# A minibinder interface with a pyridoxamine 5'-phosphate oxidase domain

The target is a pyridoxamine 5'-phosphate oxidase N-terminal domain-containing protein.

Target sequence: MPAGHRDTQGWPLSPEIEKFLAADGQGILTTLRPDGTLHSVPVSFTWDSEARLARVMTVGMSKKARNLVQAPGGRVSLCQRDNISSWVTLEGTGTVHDDAERLADGSRRYSERYGKDWLNPPNPVVIEIAVDRVMSRNV

Starting binder sequence: SNNLSKANRELLARLIIFMVEQLAKAGLIEGLNKKYREYLKEMLKLIEEYKKGHTYEELVDYIEKQVKKMSKEEVEFMLDVFDLV

Backbone model:
Amino acid sequence: MPAGHRDTQGWPLSPEIEKFLAADGQGILTTLRPDGTLHSVPVSFTWDSEARLARVMTVGMSKKARNLVQAPGGRVSLCQRDNISSWVTLEGTGTVHDDAERLADGSRRYSERYGKDWLNPPNPVVIEIAVDRVMSRNV
Amino acid sequence: SNNLSKANRELLARLIIFMVEQLAKAGLIEGLNKKYREYLKEMLKLIEEYKKGHTYEELVDYIEKQVKKMSKEEVEFMLDVFDLV
């Protein structure tokens, strides 16, 4: 089916997608505001292939975190592209957590991907995205 | 003005101090567009001058009073800064 092709990926994800998500890069995270409009911002994130989780380390007062707290079970989209024509989109359900175990795990994964420590600001939270749909192009 | 509780104004004050100082330490303020750069440089000056004679908690109180005066738009601007890291 040439037209309408979605590039939806099956599980497990290909090694090429896993490599793309493990390399240095940022994504655009989209969440819904309480009024139903979209909020989209760049984020650093990590991909946990075994758990099918993406993690975003941020602060609880951030708009992206507040959007998810105010709409439990909200859908999110997280798209990473390179500077040419390759992209991967992770879609799923976002939840916000601040327990020590999840913050420590998220920080460790952040350091593994980016080669530097997360700054650990006041009001730290981790957004967990339980990914149930993956799309990609030219990866 | 804004509708933040005192507790949330204090939390935002701590976040502002943290983020402005981290961005300055990392040399990232100069890399921002002009609007954010100028605003954050002015905020950094205020923080640095106030610290010369005050404790951290006194600085938090000072910044909390400034947060109380902020418009809703200014509050959201400061929260957007947190997305830069």

All structures and binding outcomes described here are computed predictions rather than measurements.

## The contact faces of helices 1 and 4

Design 1 makes two swaps, F18N and D83W, in the starting binder, our initial template. F18, on helix 1, rests against the target's L119, P121 and P122, while D83, on helix 4, forms a salt bridge with target K64. Computed binding goes down. The binder cannot be placed reliably, so its new contacts are unknown. Losing either the aromatic packing or the charge pair could be responsible.

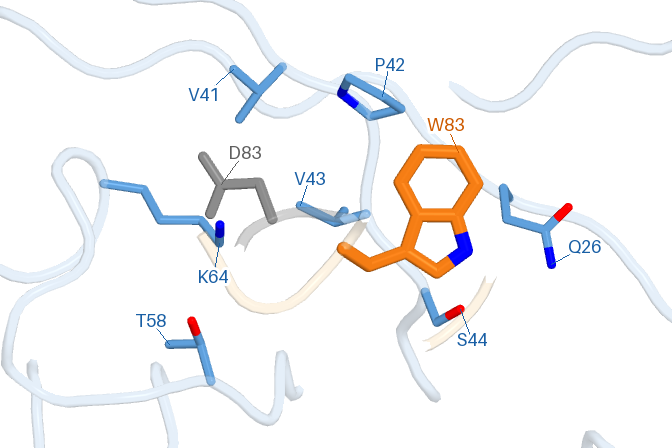
D83W near target V41, T58 and K64, with the old side chain in gray, the new one in orange and target residues in blue. Here and below, any dashes link polar atoms that lie close in one sampled model; the text follows the consensus of the predictions, so the two can differ.

Design 2 combines L11F on helix 1 with L79D on helix 4. Both leucines touch M61 in a target loop, and L11 also reaches target N123. The pair is disfavored by the calculation, and no dependable model of the complex emerges. Burying aspartate against methionine is probably costly, although the bulkier ring at position 11 may contribute.

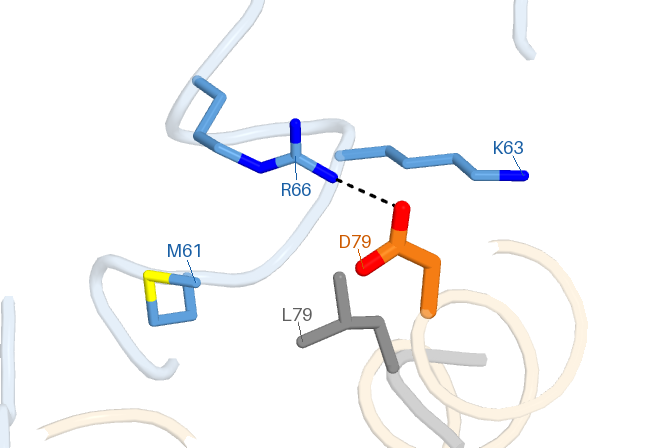
L79D beside target M61, K63 and R66.

Design 3 carries L12W, enlarging another helix 1 leucine that lies against target M61. Computed binding is essentially unchanged, and the template keeps L12. Tryptophan still meets M61, and elsewhere binder L79, D80 and F82 pick up contacts with target R66, K63 and M61, respectively. Added contacts evidently need not amount to a predicted gain.

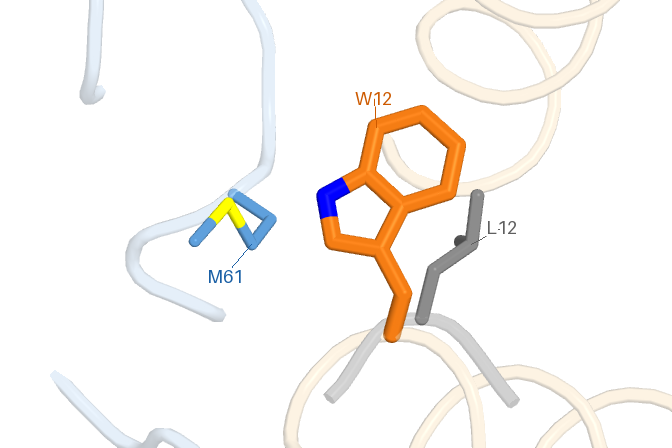
L12W next to target M61.

Design 4 pairs Q22D with E76R. Q22, on helix 1, leans on target L119, and E76, on helix 4, makes a salt bridge with target R66. The result is a large predicted loss, with the binder's placement left uncertain. Arginine at position 76 would plausibly be repelled by the target helix bearing K63, K64 and R66, and aspartate is a poor partner for leucine, but the two effects cannot be separated.

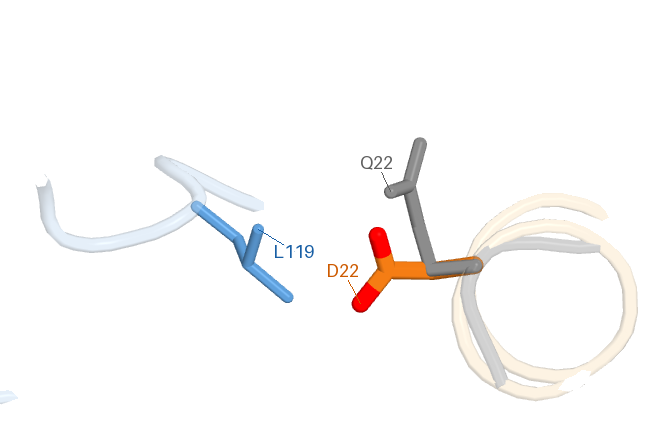
Q22D near target L119, with the variant laid onto the template's pose.

## Helix 1 and the binder's C-terminus

Design 5 makes the single swap L11E, at the leucine that touches target M61 and N123. Computed binding goes up, and this design becomes the template. Glutamate keeps both neighbors, so the contacts alone do not explain the gain. One reading is that its methylene groups still cover M61 while its carboxylate suits the polar N123 better than leucine does.

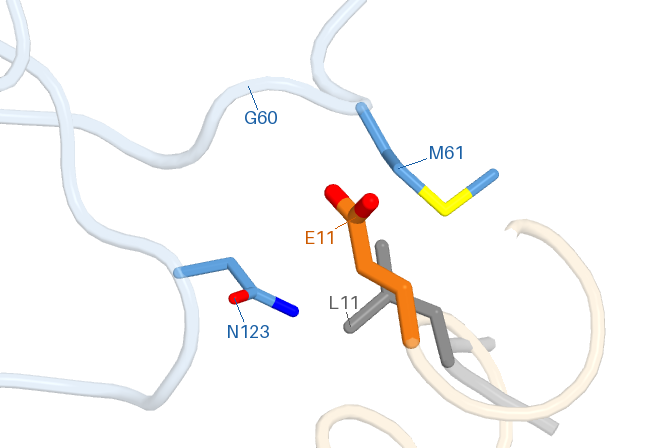
L11E among target G60, M61 and N123.

Design 6 introduces E11R and V85F. E11 sits against target M61 and N123, and V85, the binder's last residue, hydrogen-bonds through its backbone to target H39. The calculation disfavors the combination. R11 keeps N123 but leaves M61, the F85 backbone bonds to target K64, and binder D83 takes over the bond to H39. Reversing the charge at position 11 and uncovering part of M61 may be the cause, though the terminus changes too.

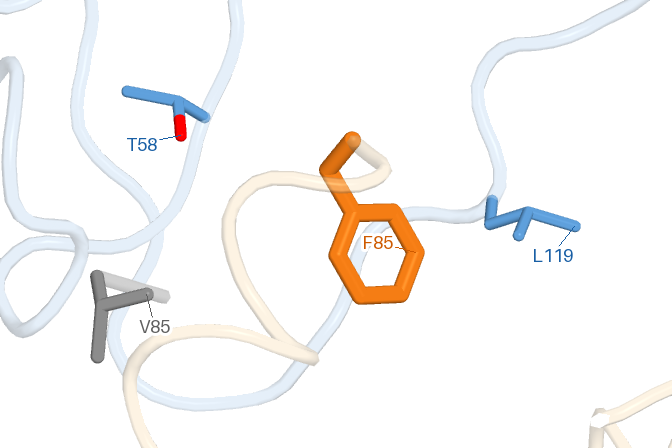
V85F near target T58 and L119, with the old binder laid onto the new pose.

Design 7 couples V85F with G31K. V85 has its backbone bond to target H39, whereas G31 lies in a binder loop with no lasting target contact. Computed binding stays about level, and neither swap is kept. K31 stays clear of the target, F85 only grazes target K64 and L119, and binder F82 now meets target V59. Since V85F appears tolerated here, E11R is the likelier source of the loss in design 6.

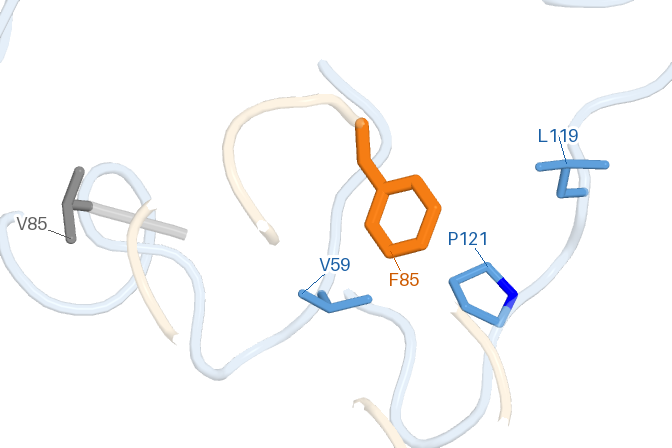
V85F near target V59, L119 and P121, with the old binder superimposed on the new pose.

Design 8 tests N8E, at a helix 1 asparagine that just brushes target M61. The calculation shows no real preference, so N8 stays. Glutamate makes no persistent contact, which suggests that the original one contributes little.

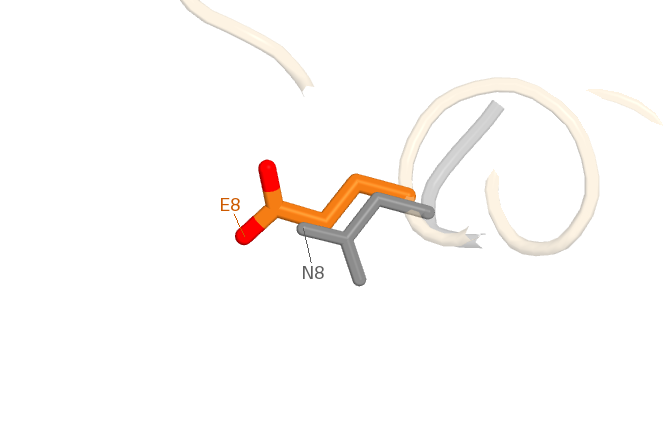
N8E, with no target residue close enough to draw.

Design 9 alters helix 1 with E11H, F18H and Q22I. On the target, E11 touches M61 and N123, F18 covers L119, P121 and P122, and Q22 now only skims L119. Computed binding falls steeply, and the model settles on no trustworthy arrangement. Histidine is smaller and more polar than phenylalanine and may cover the leucine and prolines poorly, but the favored glutamate at position 11 is lost at the same time.

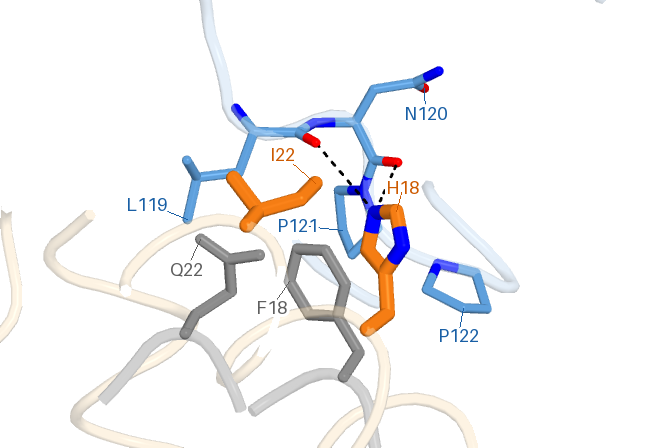
F18H and Q22I alongside target L119, N120, P121 and P122.

Design 10 contains F18N and V85N, replacing the ring that lies on target L119, P121 and P122 and the valine whose backbone bonds to target H39. It is strongly disfavored by the calculation. The complex is too uncertain for new contacts to be read. Each design that puts a polar residue at position 18 shows a predicted loss, which points to a need for nonpolar surface there, although F18 is never changed alone.

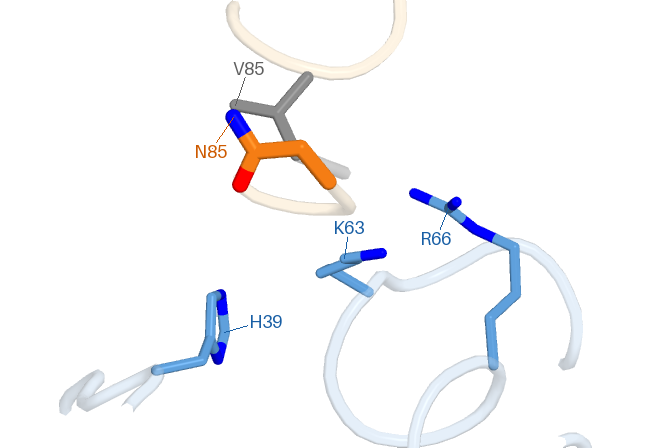
V85N near target H39, K63 and R66, with the variant laid onto the template's pose.

Design 11 makes the swap A7K, at a helix 1 alanine that has no regular contact with the target. A predicted loss follows. Lysine makes no regular contact either, so the contacts offer no explanation. Longer-range repulsion from the target's basic residues is one possibility.

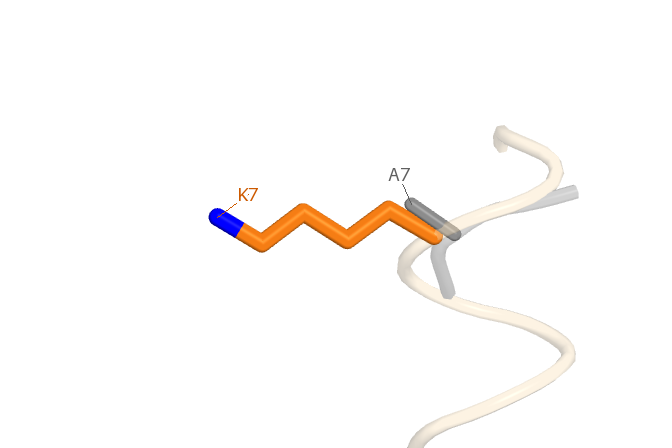
A7K, with no target residue within drawing distance.

## The end of helix 4 and the contacts around target M61

Design 12 joins F82A to V85F. In the template, F82 on helix 4 has no consistent target partner, and the V85 backbone bonds to target H39. The calculation favors this design, and both swaps enter the template.

A82 tucks against target S62, while F85 lies on target L119 and makes a backbone hydrogen bond to target T58. Binder D83 gains hydrogen bonds to the target's H39 and K63 backbone, and also rests against K63. The small alanine probably lets the end of helix 4 sit closer to the target. V85F brings no predicted gain in its earlier pairings, so F82A seems important, alone or in cooperation with F85.

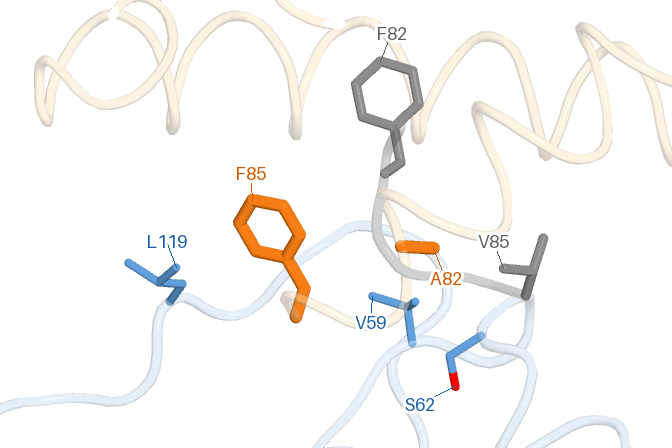
F82A and V85F near target V59, S62 and L119, with the old binder laid onto the new pose.

Design 13 brings together E11N, R14Y and D83P. E11 touches target M61 and now hydrogen-bonds to N123, and R14, also on helix 1, lies against target P122. D83 nestles by target V41, hydrogen-bonds to H39 and the backbone of K63 and K64, and forms a salt bridge with K64. Computed binding drops sharply.

N11 and Y14 largely preserve their predecessors' contacts, but P83 retains only a glancing touch on K64. Binder L15 also loses target M61, while binder E76 pairs with target R66. D83P is the most likely cause, since proline lacks both the carboxylate and the backbone NH and can distort a helix.

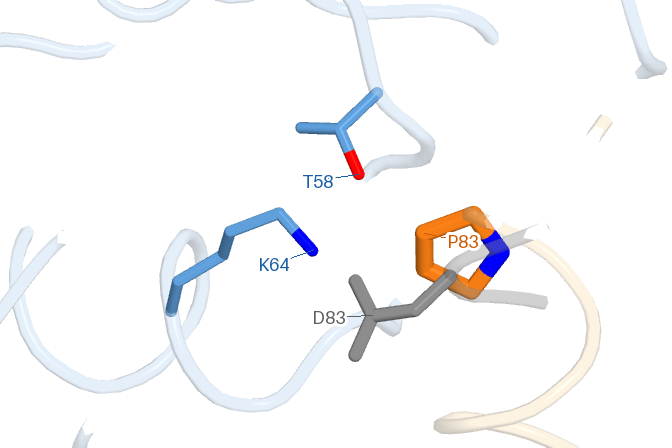
D83P near target T58 and K64, with the old binder superimposed on the new pose.

Design 14 applies E11K, L12H and L15N to helix 1. All three original residues border target M61, with E11 also bonding to target N123 and L15 reaching target V59. The outcome is a predicted loss. K11 keeps N123 but leaves M61, and H12 stays on M61. N15 also stays on M61, but trades V59 for hydrogen bonds to N123 and the target's P122 backbone. The new polar bonds may not repay the lost nonpolar packing, and a positive charge at position 11 again accompanies a loss.

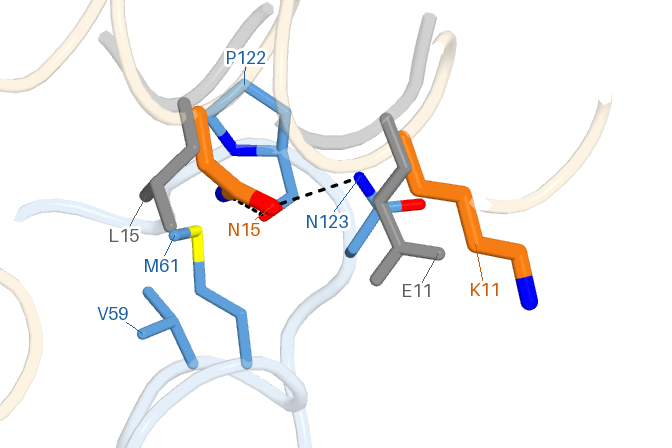
L15N and E11K among target V59, M61, P122 and N123.

## Helix 4 and the surrounding scaffold

Design 15 carries L32F in a loop, Y36E on helix 2 and M78Y on helix 4. None of the original residues is in sustained contact with the target. There is a predicted gain, and all three swaps pass into the template. The new side chains also stay off the target, and the only added contact is between binder Q22 and target L119. This hardly explains the result. The swaps may adjust how the binder's helices are held, but none can be credited individually.

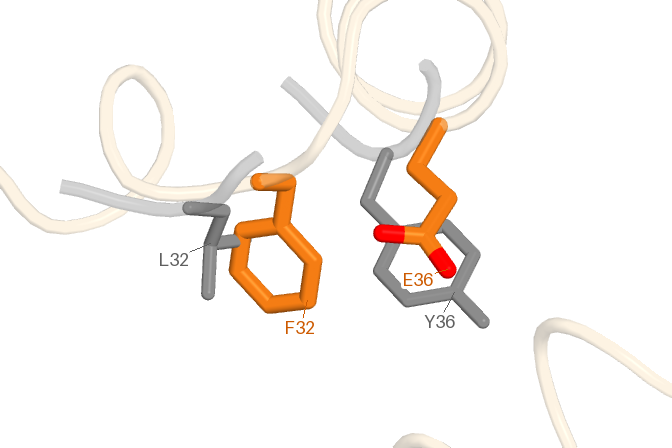
L32F and Y36E, with no target residue near enough to show.

Design 16 makes the single swap A82Y, at the alanine that fits against target S62. The predicted loss is large. Tyrosine contacts target V59 instead of S62, and binder L15 picks up target P122. With no other swap involved, this is the clearest sign that position 82 suits a small residue, probably because a ring hinders the close approach of helix 4.

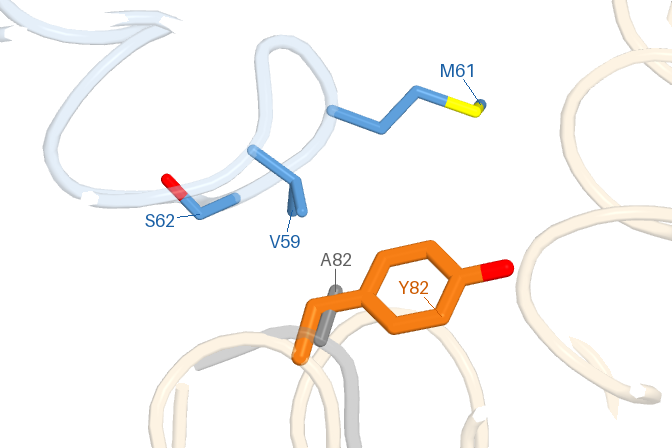
A82Y beside target V59, M61 and S62.

Design 17 puts L79I and A82I on helix 4, where L79 touches target M61 and A82 touches target S62. Computed binding decreases. I79 shifts to target K63, and I82 spreads across target V59, M61 and S62. Meanwhile, binder D83 loses its packing and hydrogen bond with K63, along with its own backbone bond to target K64. Bulk at position 82 seems to add contact at the expense of the neighboring polar network, though L79I may share responsibility.

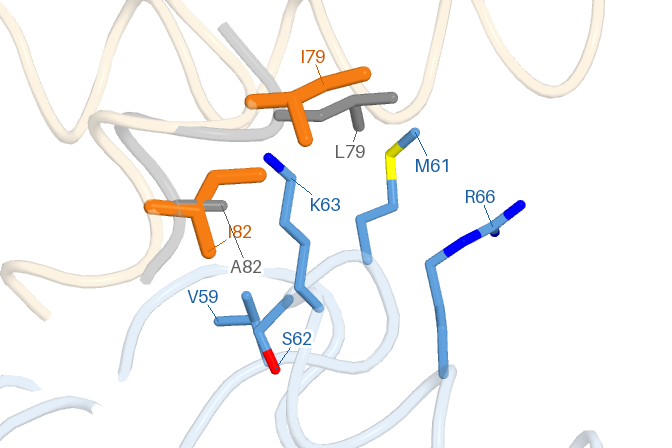
A82I and L79I facing target V59, M61, S62, K63 and R66.

## The rim of the interface

Design 18 combines L12M and F85A, at residues that lie against target M61 and L119, respectively. It is disfavored by the calculation. M12 keeps M61, although binder L15 loses it. A85 meets target V59 and makes backbone hydrogen bonds to target T58 and K64, but no longer reaches L119. Thinner nonpolar coverage of L119, M61 or both is a reasonable explanation.

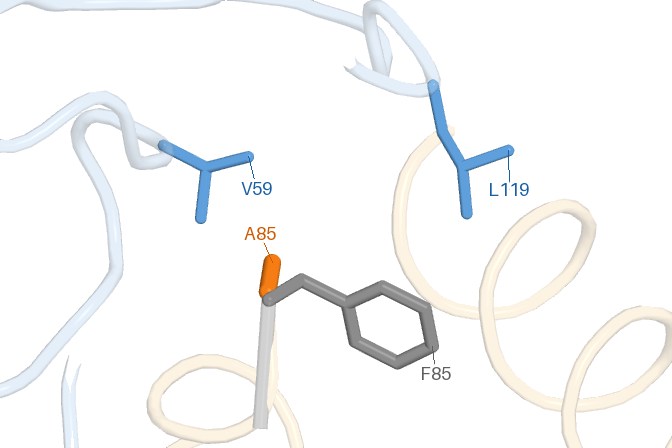
F85A near target V59 and L119.

Design 19 pairs N8E with R37K. N8 lightly touches target M61, and R37, on helix 2, has no stable target contact. Computed binding is about the same, and the template stands. E8 remains at the fringe of M61, K37 stays off the target, and binder Q22 loses its contact with target L119. Both swapped positions appear tolerant of these changes, and the Q22 contact looks dispensable.

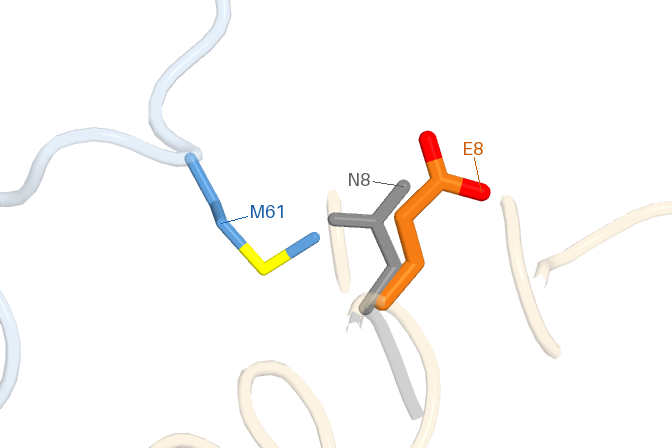
N8E near target M61.

## The interface as a whole

The best design overall is design 15, which carries L11E, L32F, Y36E, M78Y, F82A and V85F. The calculation favors it over the starting binder by a wide margin and models its interface with confidence.

Final binder sequence: SNNLSKANREELARLIIFMVEQLAKAGLIEGFNKKEREYLKEMLKLIEEYKKGHTYEELVDYIEKQVKKMSKEEVEFYLDVADLF

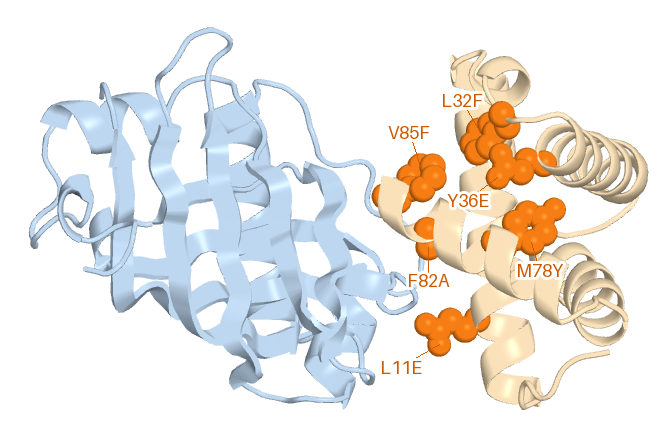
The whole final complex, with the target in pale blue, the binder in pale orange and side chains that differ from the start as orange spheres.

The predictions favor a binder that covers two target loops with mostly nonpolar surface. Binder L12, L15 and L79 gather around target M61, with L15 also reaching V59. Binder F18 covers target L119, P121 and P122, flanked by R14, Q22 and F85. Between the loops, against target M61 and N123, position 11 does better with glutamate than with leucine.

On helix 4, the predictions favor a small residue at position 82, facing target S62, and acidic side chains facing the target's basic helix. Binder E76 and D80 pair with target K63, while D83 ties together target H39, K63 and K64. Scaffold positions away from the target can also move computed binding in either direction.

The clearest thing to avoid is bulk at position 82, and lysine at position 7 is also disfavored on its own. On the less direct evidence of combined swaps, the predictions also argue against polar replacements for L15, F18 or L79, positive charge at position 11 or 76, alanine at position 85, and giving up the aspartate at position 83.